# Mutating a minibinder against ribonuclease P protein

The target is the ribonuclease P protein component from Synergistales.

Target sequence: MRLRRREEFDLLFREGKRARGAYVRMLYIKAPEGTGTRIGVAVGKRQGKSCVRNRGRRLLKEAARRLLPWLKEDYWIVLQLSSAGLTKGARDIYFDMADLWRREGLMRADWPGADFTPWTKGEENE

Starting binder: MLRNELFKVYDEIYEKFKKGEAVKVTVRGEEYIAYKDEDAKSEEDIEWHVFTILLVIYMDLADAGLLNQ

In silico complex, binder last:
């Protein structure tokens, strides 16, 4: 188990491609066929209070969740929110991530394009 | 080498996360506070989370121009 995770780390560390948008930073690799998709999120550096960090991770997870159905297969992706992104809302982070994934060729051909439609009744605006 | 420096803190972060605790680590003179994602429950999820943090530290060092030391 731990040896397998070390090999996964080494692949991303040695061969991962770094890319960034205005608020979202990304390290990613096309993983070996059949390994499945892996997405990790974090807020970089020693940033902010607990509530700020938790919100930052939530913003990244929500944006990724909205894009995941159209992500190409077998990518391992690490996502980081920059300091500039810590003051932004869910819409801003989603569009930044969507544009970043599009520019890096991660989106499937059937993706309809970036769309941040508010959730229906019962969803809170962030 | 940076890879070996990152793995020097791996076990410390992992053991703290198993306890649900944050941990402060220093890599190349930069201090980081690693916080456990509350959604990481299994040992496998915690391992992936620790590796995610190590890779984020790598990205932060790259942005700061500290990779070539």
């Amino acid at each position: 188990m731990r040896l397998r995770r070390r090999e996964e780390f080494d692949l991303l560390f040695r061969e991962g491609k770094r890319a960034r948008g205005a608020y979202v930073r990304m390290l990613y690799i096309k993983a070996p066929e059949g390994t499945g998709t892996r997405i990790g999120v974090a807020v970089g550096k020693r940033q902010g209070k607990s509530c700020v960090r938790n919100r930052g991770r939530r913003l990244l997870k929500e944006a990724a969740r909205r894009l995941l159905p159209w992500l190409k297969e077998d990518y391992w992706i690490v996502l980081q929110l920059s300091s500039a992104g810590l003051t932004k809302g869910a819409r801003d982070i989603y569009f930044d991530m969507a544009d970043l994934w599009r520019r890096e060729g991660l989106m499937r051909a059937d993706w309809p394009g970036a769309d941040f439609t508010p959730w229906t009744k019962g969803e809170e605006n962030e | 080498m940076l890879r070996n420096e990152l793995f020097k803190v791996y076990d410390e972060i992992y053991e703290k996360f198993k306890k649900g605790e944050a941990v402060k680590v220093t890599v190349r003179g930069e201090e980081y506070i690693a916080y456990k994602d509350e959604d990481a429950k299994s040992e496998e999820d915690i391992e992936w989370h620790v590796f995610t943090i190590l890779l984020v530290i790598y990205m932060d060092l790259a942005d700061a121009g500290l990779l070539n030391q």

Every structure and binding outcome here is a computed prediction, not a measurement.

## Step 1: leucine 2 to tryptophan, aspartate 37 to tryptophan, alanine 62 to leucine

Problem: Where does predicted binding land relative to the starting binder?

Solution: Far below it, so the start remains the current lead. Binder Trp37 rests against target Val41 and Arg57 but gives up a salt bridge to target Lys61, plausibly a poor trade on a basic surface. Binder Trp2 keeps target Phe13, while Leu62 only grazes target Arg18.

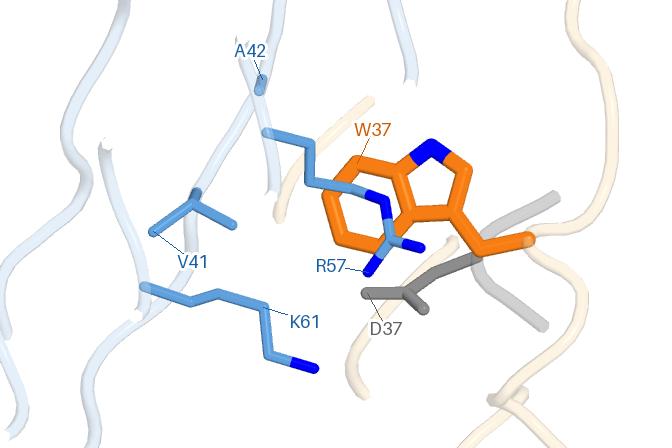
Aspartate 37 (gray) to tryptophan (orange), with target Val41, Arg57 and Lys61 in blue. Throughout, dashed lines are the polar contacts of just the one model drawn; the text goes by what most predictions agree on, which may be fewer bonds.

## Step 2: phenylalanine 7 to leucine, tryptophan 48 to phenylalanine

Problem: Do these mutations improve complementarity with the target?

Solution: No, predicted binding worsens. Binder Leu7 keeps target Phe9 and trades target Arg6 for Met1. Binder Phe48 keeps target Arg38 and adds Ile39 and Gly40. These contacts do not explain the decline.

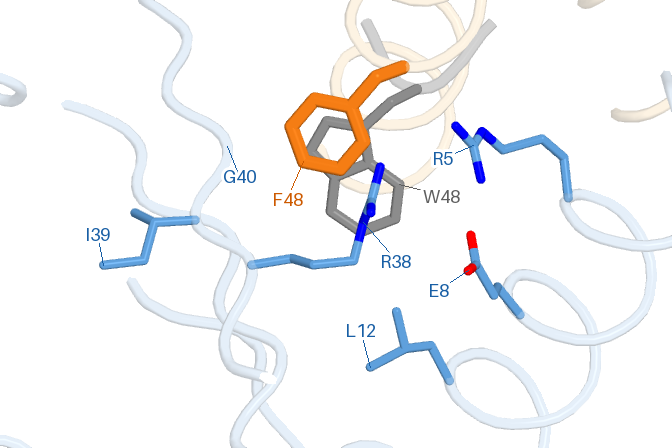
Tryptophan 48 to phenylalanine, with target Arg38, Ile39 and Gly40.

## Step 3: leucine 2 to lysine, leucine 6 to methionine, leucine 55 to proline

Problem: Does the modelled complex tighten or loosen?

Solution: It loosens. Binder Lys2 loses target Phe13, which binder Met6 retains. Binder Pro55 loses target Phe9 and Leu12 and, lacking a backbone hydrogen-bond donor, may strain the binder's second helix.

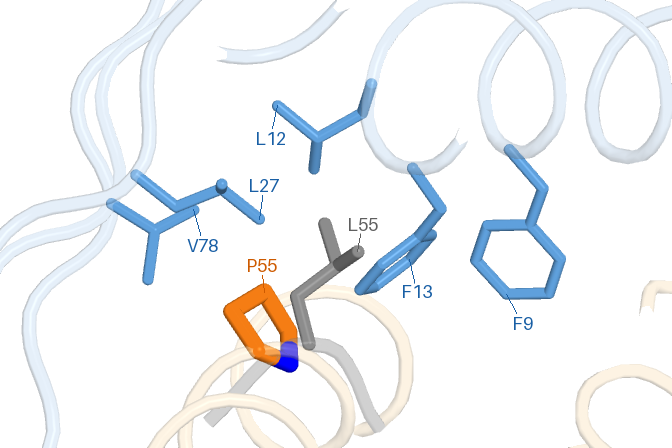
Leucine 55 to proline, with target Phe9, Leu12 and Phe13.

## Step 4: glutamate 47 to isoleucine, leucine 55 to tyrosine

Problem: Is predicted binding up, down or flat?

Solution: Sharply down. Binder Ile47 touches target Arg5 but forfeits the salt bridge to target Arg2. Binder Tyr55 keeps target Leu27 and Val78 but loses Phe9, Leu12 and Phe13, suggesting that its rigid, polar-tipped ring fits this hydrophobic patch poorly.

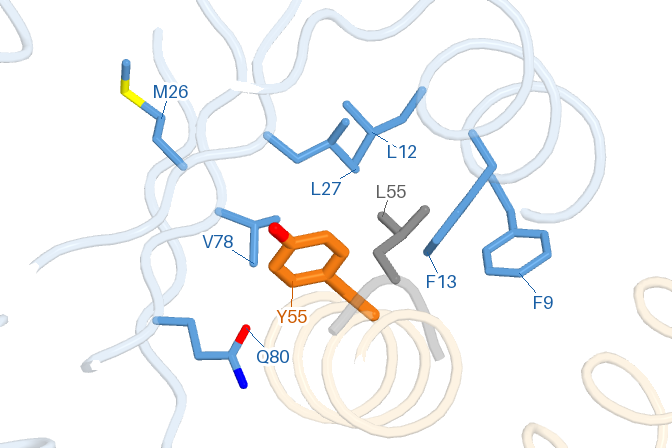
Leucine 55 to tyrosine, with target Phe9, Leu27 and Val78.

## Step 5: threonine 52 to serine, alanine 62 to phenylalanine

Problem: Would this variant bind more weakly or more strongly than the current lead?

Solution: More weakly, the model predicts. Without threonine's methyl group, binder Ser52 keeps target Gly40 but loses Val41. Binder Phe62 lies against target Arg18 as alanine did, so its bulk finds no new partner.

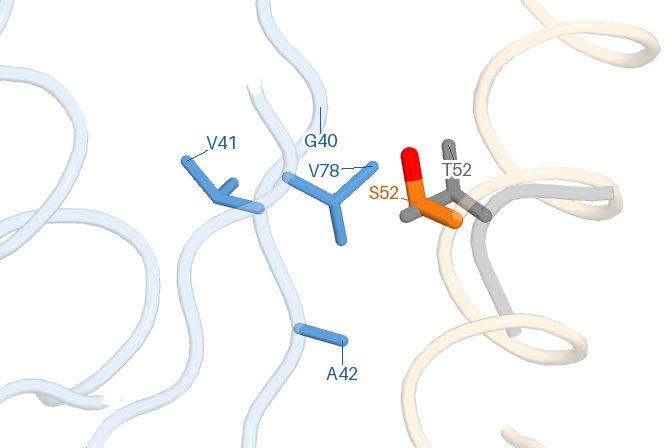
Threonine 52 to serine, with target Gly40 and Val41.

## Step 6: tryptophan 48 to glutamate, methionine 59 to glutamate

Problem: Is this variant worth synthesizing for tighter binding?

Solution: No, it is predicted to bind far worse. Binder Trp48 lay against target Arg38, and Met59 against target Leu27. The variant cannot be placed reliably, so its contacts are unknown, but charged groups may be poor substitutes for that packing.

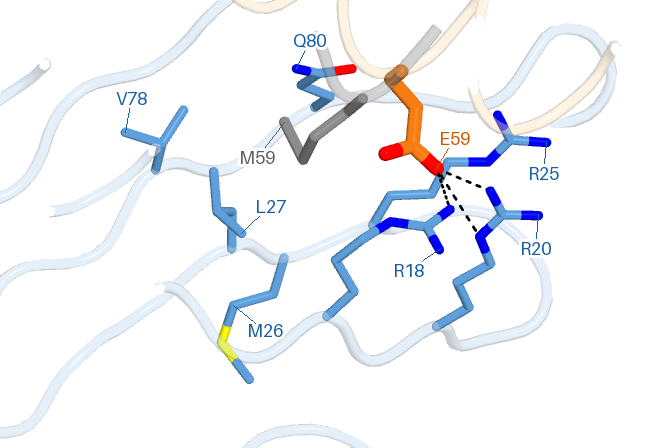
Methionine 59 to glutamate, with target Arg18, Arg25 and Leu27.

## Step 7: leucine 2 to arginine, glutamate 31 to isoleucine

Problem: Where does this variant land relative to the current lead?

Solution: Far below it in predicted binding. Binder Ile31 meets target Gln47, whereas glutamate only brushed target Arg46. Binder Arg2 loses target Phe13, as does binder Arg3, so a charge at position 2 may unsettle this end of the helix.

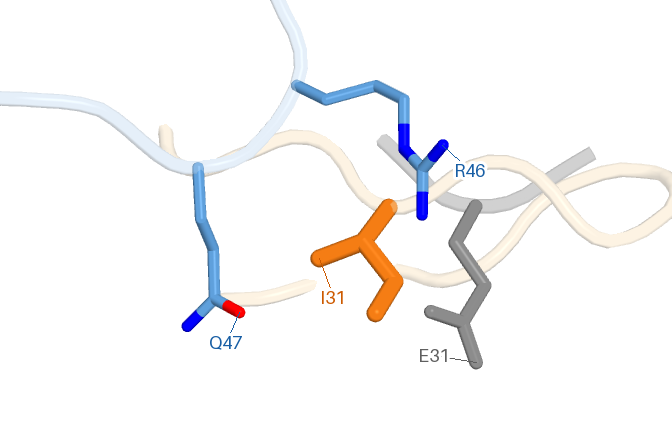
Glutamate 31 to isoleucine, with target Arg46 and Gln47.

## Step 8: methionine 59 to leucine, alanine 62 to aspartate

Problem: Do these mutations improve the fit at the interface?

Solution: No, computed binding worsens. Binder Leu59 keeps target Leu27 and adds Arg18, while binder Asp62 turns simple contact with that arginine into a salt bridge. Elsewhere, binder Leu2 and Phe51 each lose a target partner, but the contacts give no clear cause.

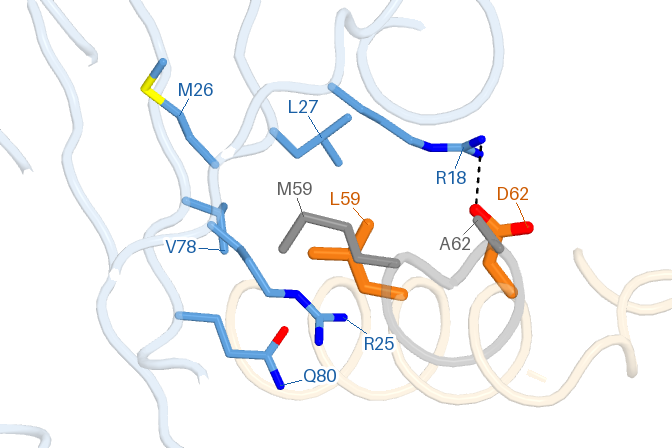
Methionine 59 to leucine and alanine 62 to aspartate, with target Arg18 and Leu27.

## Step 9: glutamate 47 to methionine, methionine 59 to arginine

Problem: In the model, does the complex tighten or loosen?

Solution: It loosens greatly, and no dependable bound arrangement emerges. The binder gives up the acid that paired with target Arg2 and puts a positive charge where Met59 met target Leu27. Repulsion from nearby target arginines may contribute.

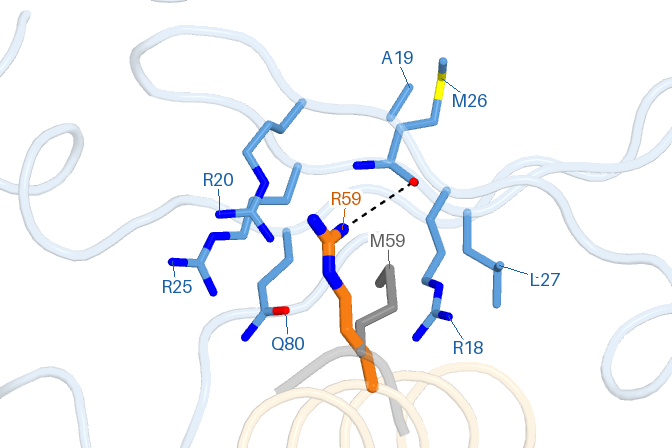
Methionine 59 to arginine, with target Arg18, Arg20, Arg25 and Leu27.

## Step 10: tryptophan 48 to methionine, leucine 55 to alanine

Problem: Up, down or flat: where does predicted binding go?

Solution: Up, and this variant becomes the current lead. Both sites actually lose contact: binder Met48 only skims target Arg5 and Arg38, and binder Ala55 retains just target Val78. Meanwhile, binder Leu2 releases target Phe13, binder Phe7 and Tyr10 reach target Met1, and binder Asp11 hydrogen-bonds to that methionine's backbone. Less bulk may let the binder settle differently, although the same Met1 contacts appear in step 5 without a gain.

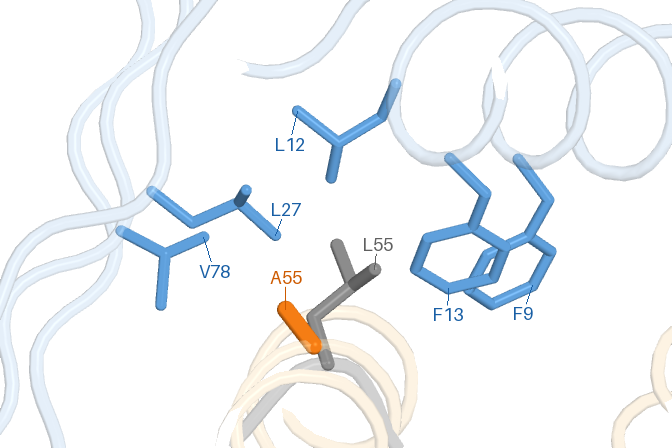
Leucine 55 to alanine, with target Phe9, Leu27 and Val78.

## Step 11: phenylalanine 51 to leucine, alanine 55 to methionine

Problem: Should binding be weaker or stronger than in the current lead?

Solution: Stronger, by prediction, and both mutations carry forward. Binder Leu51 keeps target Phe9 but releases Glu8 and Leu12. Binder Met55 extends from target Val78 to Phe9, Leu12 and Leu27. Its flexible chain plausibly refills the hydrophobic patch while the smaller neighbour makes room, but neither mutation is tested alone.

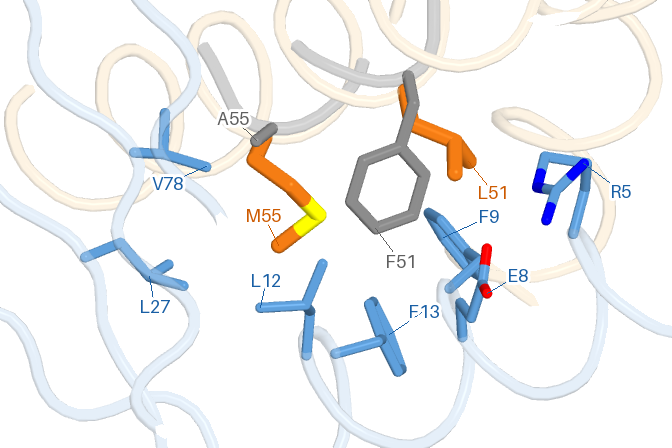
Alanine 55 to methionine and phenylalanine 51 to leucine, with target Phe9, Leu12, Leu27 and Val78.

## Step 12: arginine 3 to histidine, isoleucine 33 to tyrosine, methionine 55 to isoleucine

Problem: If tighter binding is the goal, is this variant worth making?

Solution: No, expected binding is much worse. Binder His3 replaces the salt bridge to target Asp10 with a hydrogen bond, and binder Tyr33 scarcely reaches target Lys45. Binder Ile55 keeps methionine's partners. The lost charge pair or isoleucine's lower helix preference could be responsible.

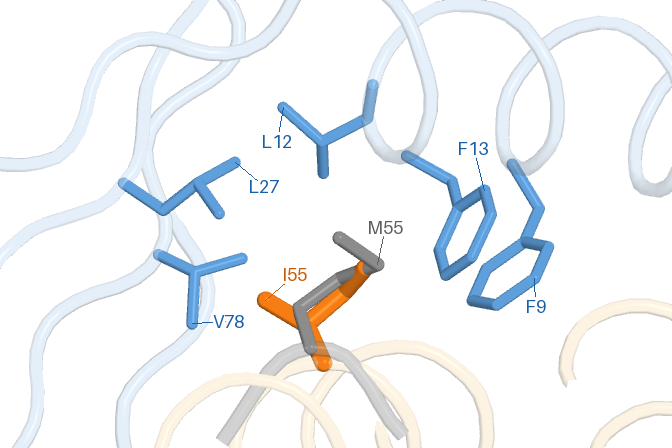
Methionine 55 to isoleucine, with target Phe9, Leu12, Leu27 and Val78.

## Step 13: phenylalanine 7 to leucine, glutamate 38 to proline, aspartate 63 to glutamate

Problem: Where does predicted binding stand against the current lead?

Solution: Above it, and all three mutations are kept. Binder Glu63 preserves the salt bridges to target Arg20 and Arg25, and its longer chain also lies along Arg25. Binder Pro38 hardly meets the target but may stiffen its loop. Binder Leu7 keeps target Met1 and Phe9 while losing Arg6. It also appears in the discarded step 2 variant, so its own contribution is unclear.

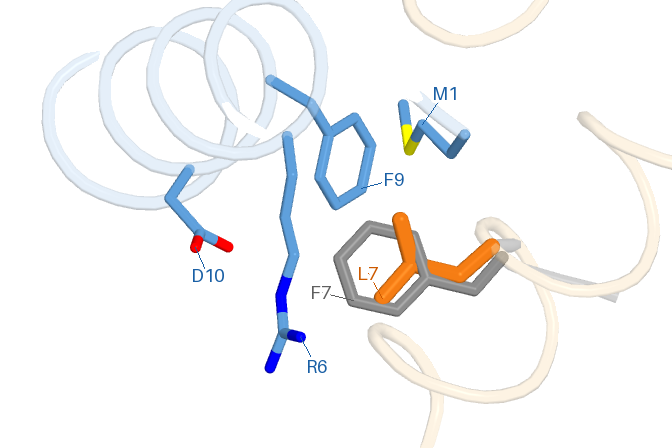
Phenylalanine 7 to leucine, with target Met1, Arg6 and Phe9.

## Step 14: leucine 2 to lysine, tyrosine 10 to glycine

Problem: Does this pair improve complementarity?

Solution: No, predicted binding worsens greatly. Binder Lys2 barely reaches target Phe13, where leucine nestled, and binder Gly10 loses tyrosine's contact with target Met1. Glycine may also destabilize the binder's first helix.

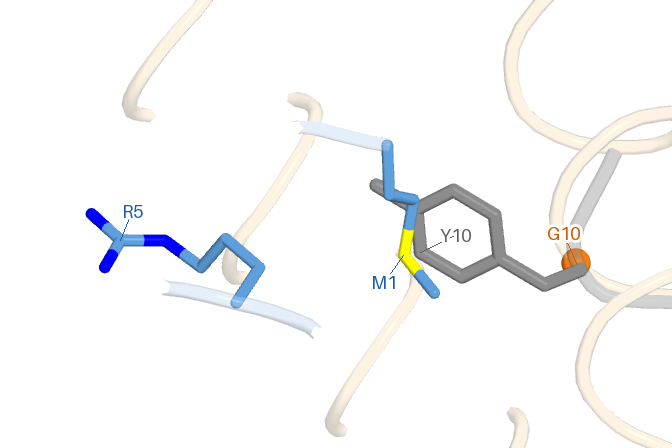
Tyrosine 10 to glycine, with target Met1 and Arg5.

## Step 15: aspartate 39 to histidine, leucine 54 to methionine

Problem: Do these mutations tighten or loosen the modelled complex?

Solution: They loosen it considerably. Binder Met54 still meets target Phe9, but binder His39 loses the salt bridge to target Lys61. The binder shifts, parting its Tyr35 from target Arg53 and its Asp37 from target Arg57. This suggests the acidic loop is an anchor.

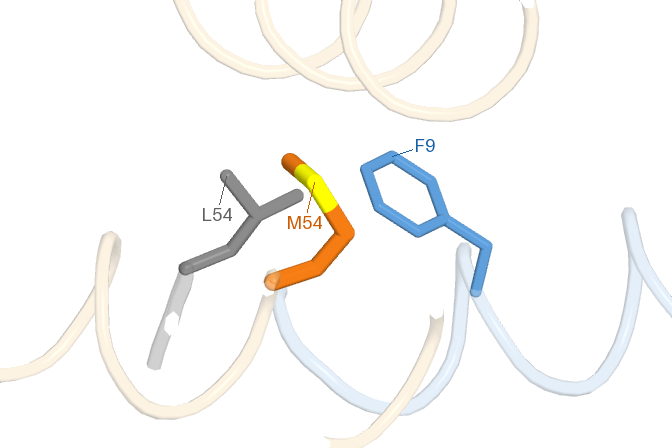
Leucine 54 to methionine, with target Phe9.

## Step 16: methionine 59 to valine, glutamate 63 to glutamine

Problem: Is computed binding up, down or flat?

Solution: Far down. Binder Met59 spanned target Arg18, Arg25, Met26 and Leu27, whereas the shorter valine only brushes target Arg18 and Gln80. Neutral binder Gln63 hydrogen-bonds to target Arg25 but loses both salt bridges. Either loss could matter.

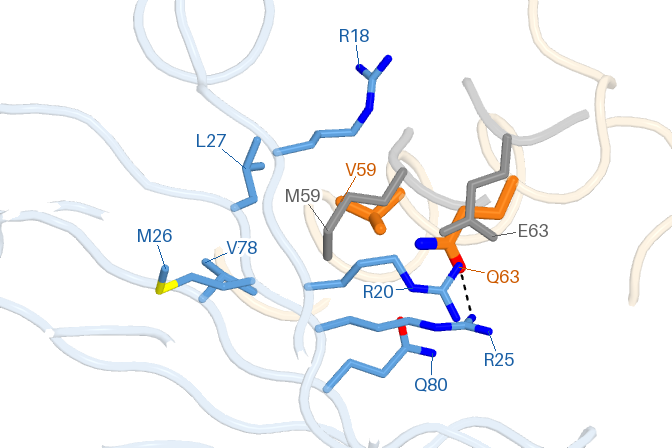
Methionine 59 to valine and glutamate 63 to glutamine, with target Arg18, Arg20, Arg25 and Leu27.

## What this target wants from a binder

The best design comes from step 13 and includes the gains of steps 10 and 11. With Leu7, Pro38, Met48, Leu51, Met55 and Glu63, it is predicted to bind far better than the start.

Final binder: MLRNELLKVYDEIYEKFKKGEAVKVTVRGEEYIAYKDPDAKSEEDIEMHVLTILMVIYMDLAEAGLLNQ

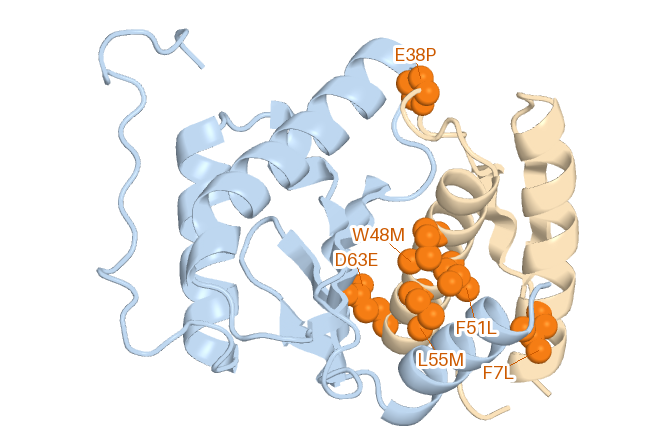
The final complex, with the target pale blue, the binder pale orange and side chains that differ from the start as orange spheres.

The predictions favor a hydrophobic binder face against target Phe9, Leu12, Phe13, Leu27 and Val78, built from leucines at 2, 6, 7, 51 and 54, Tyr58, and flexible methionines at 55 and 59. Alongside it, binder Tyr10 covers target Met1, Met48 meets target Arg5 and Arg38, and Thr52 fits against target Gly40 and Val41.

Around that face, they favor complementary charges: binder Asp37 and Asp39 toward target Lys61, Glu47 toward target Arg2 and Arg5, Glu63 toward target Arg20 and Arg25, and Arg3 toward target Asp10.

They disfavor variants that remove those charges, put a positive charge at binder position 2, replace Met59, or place proline, tyrosine or isoleucine at 55. Because every step combines mutations, each single-position preference remains an inference.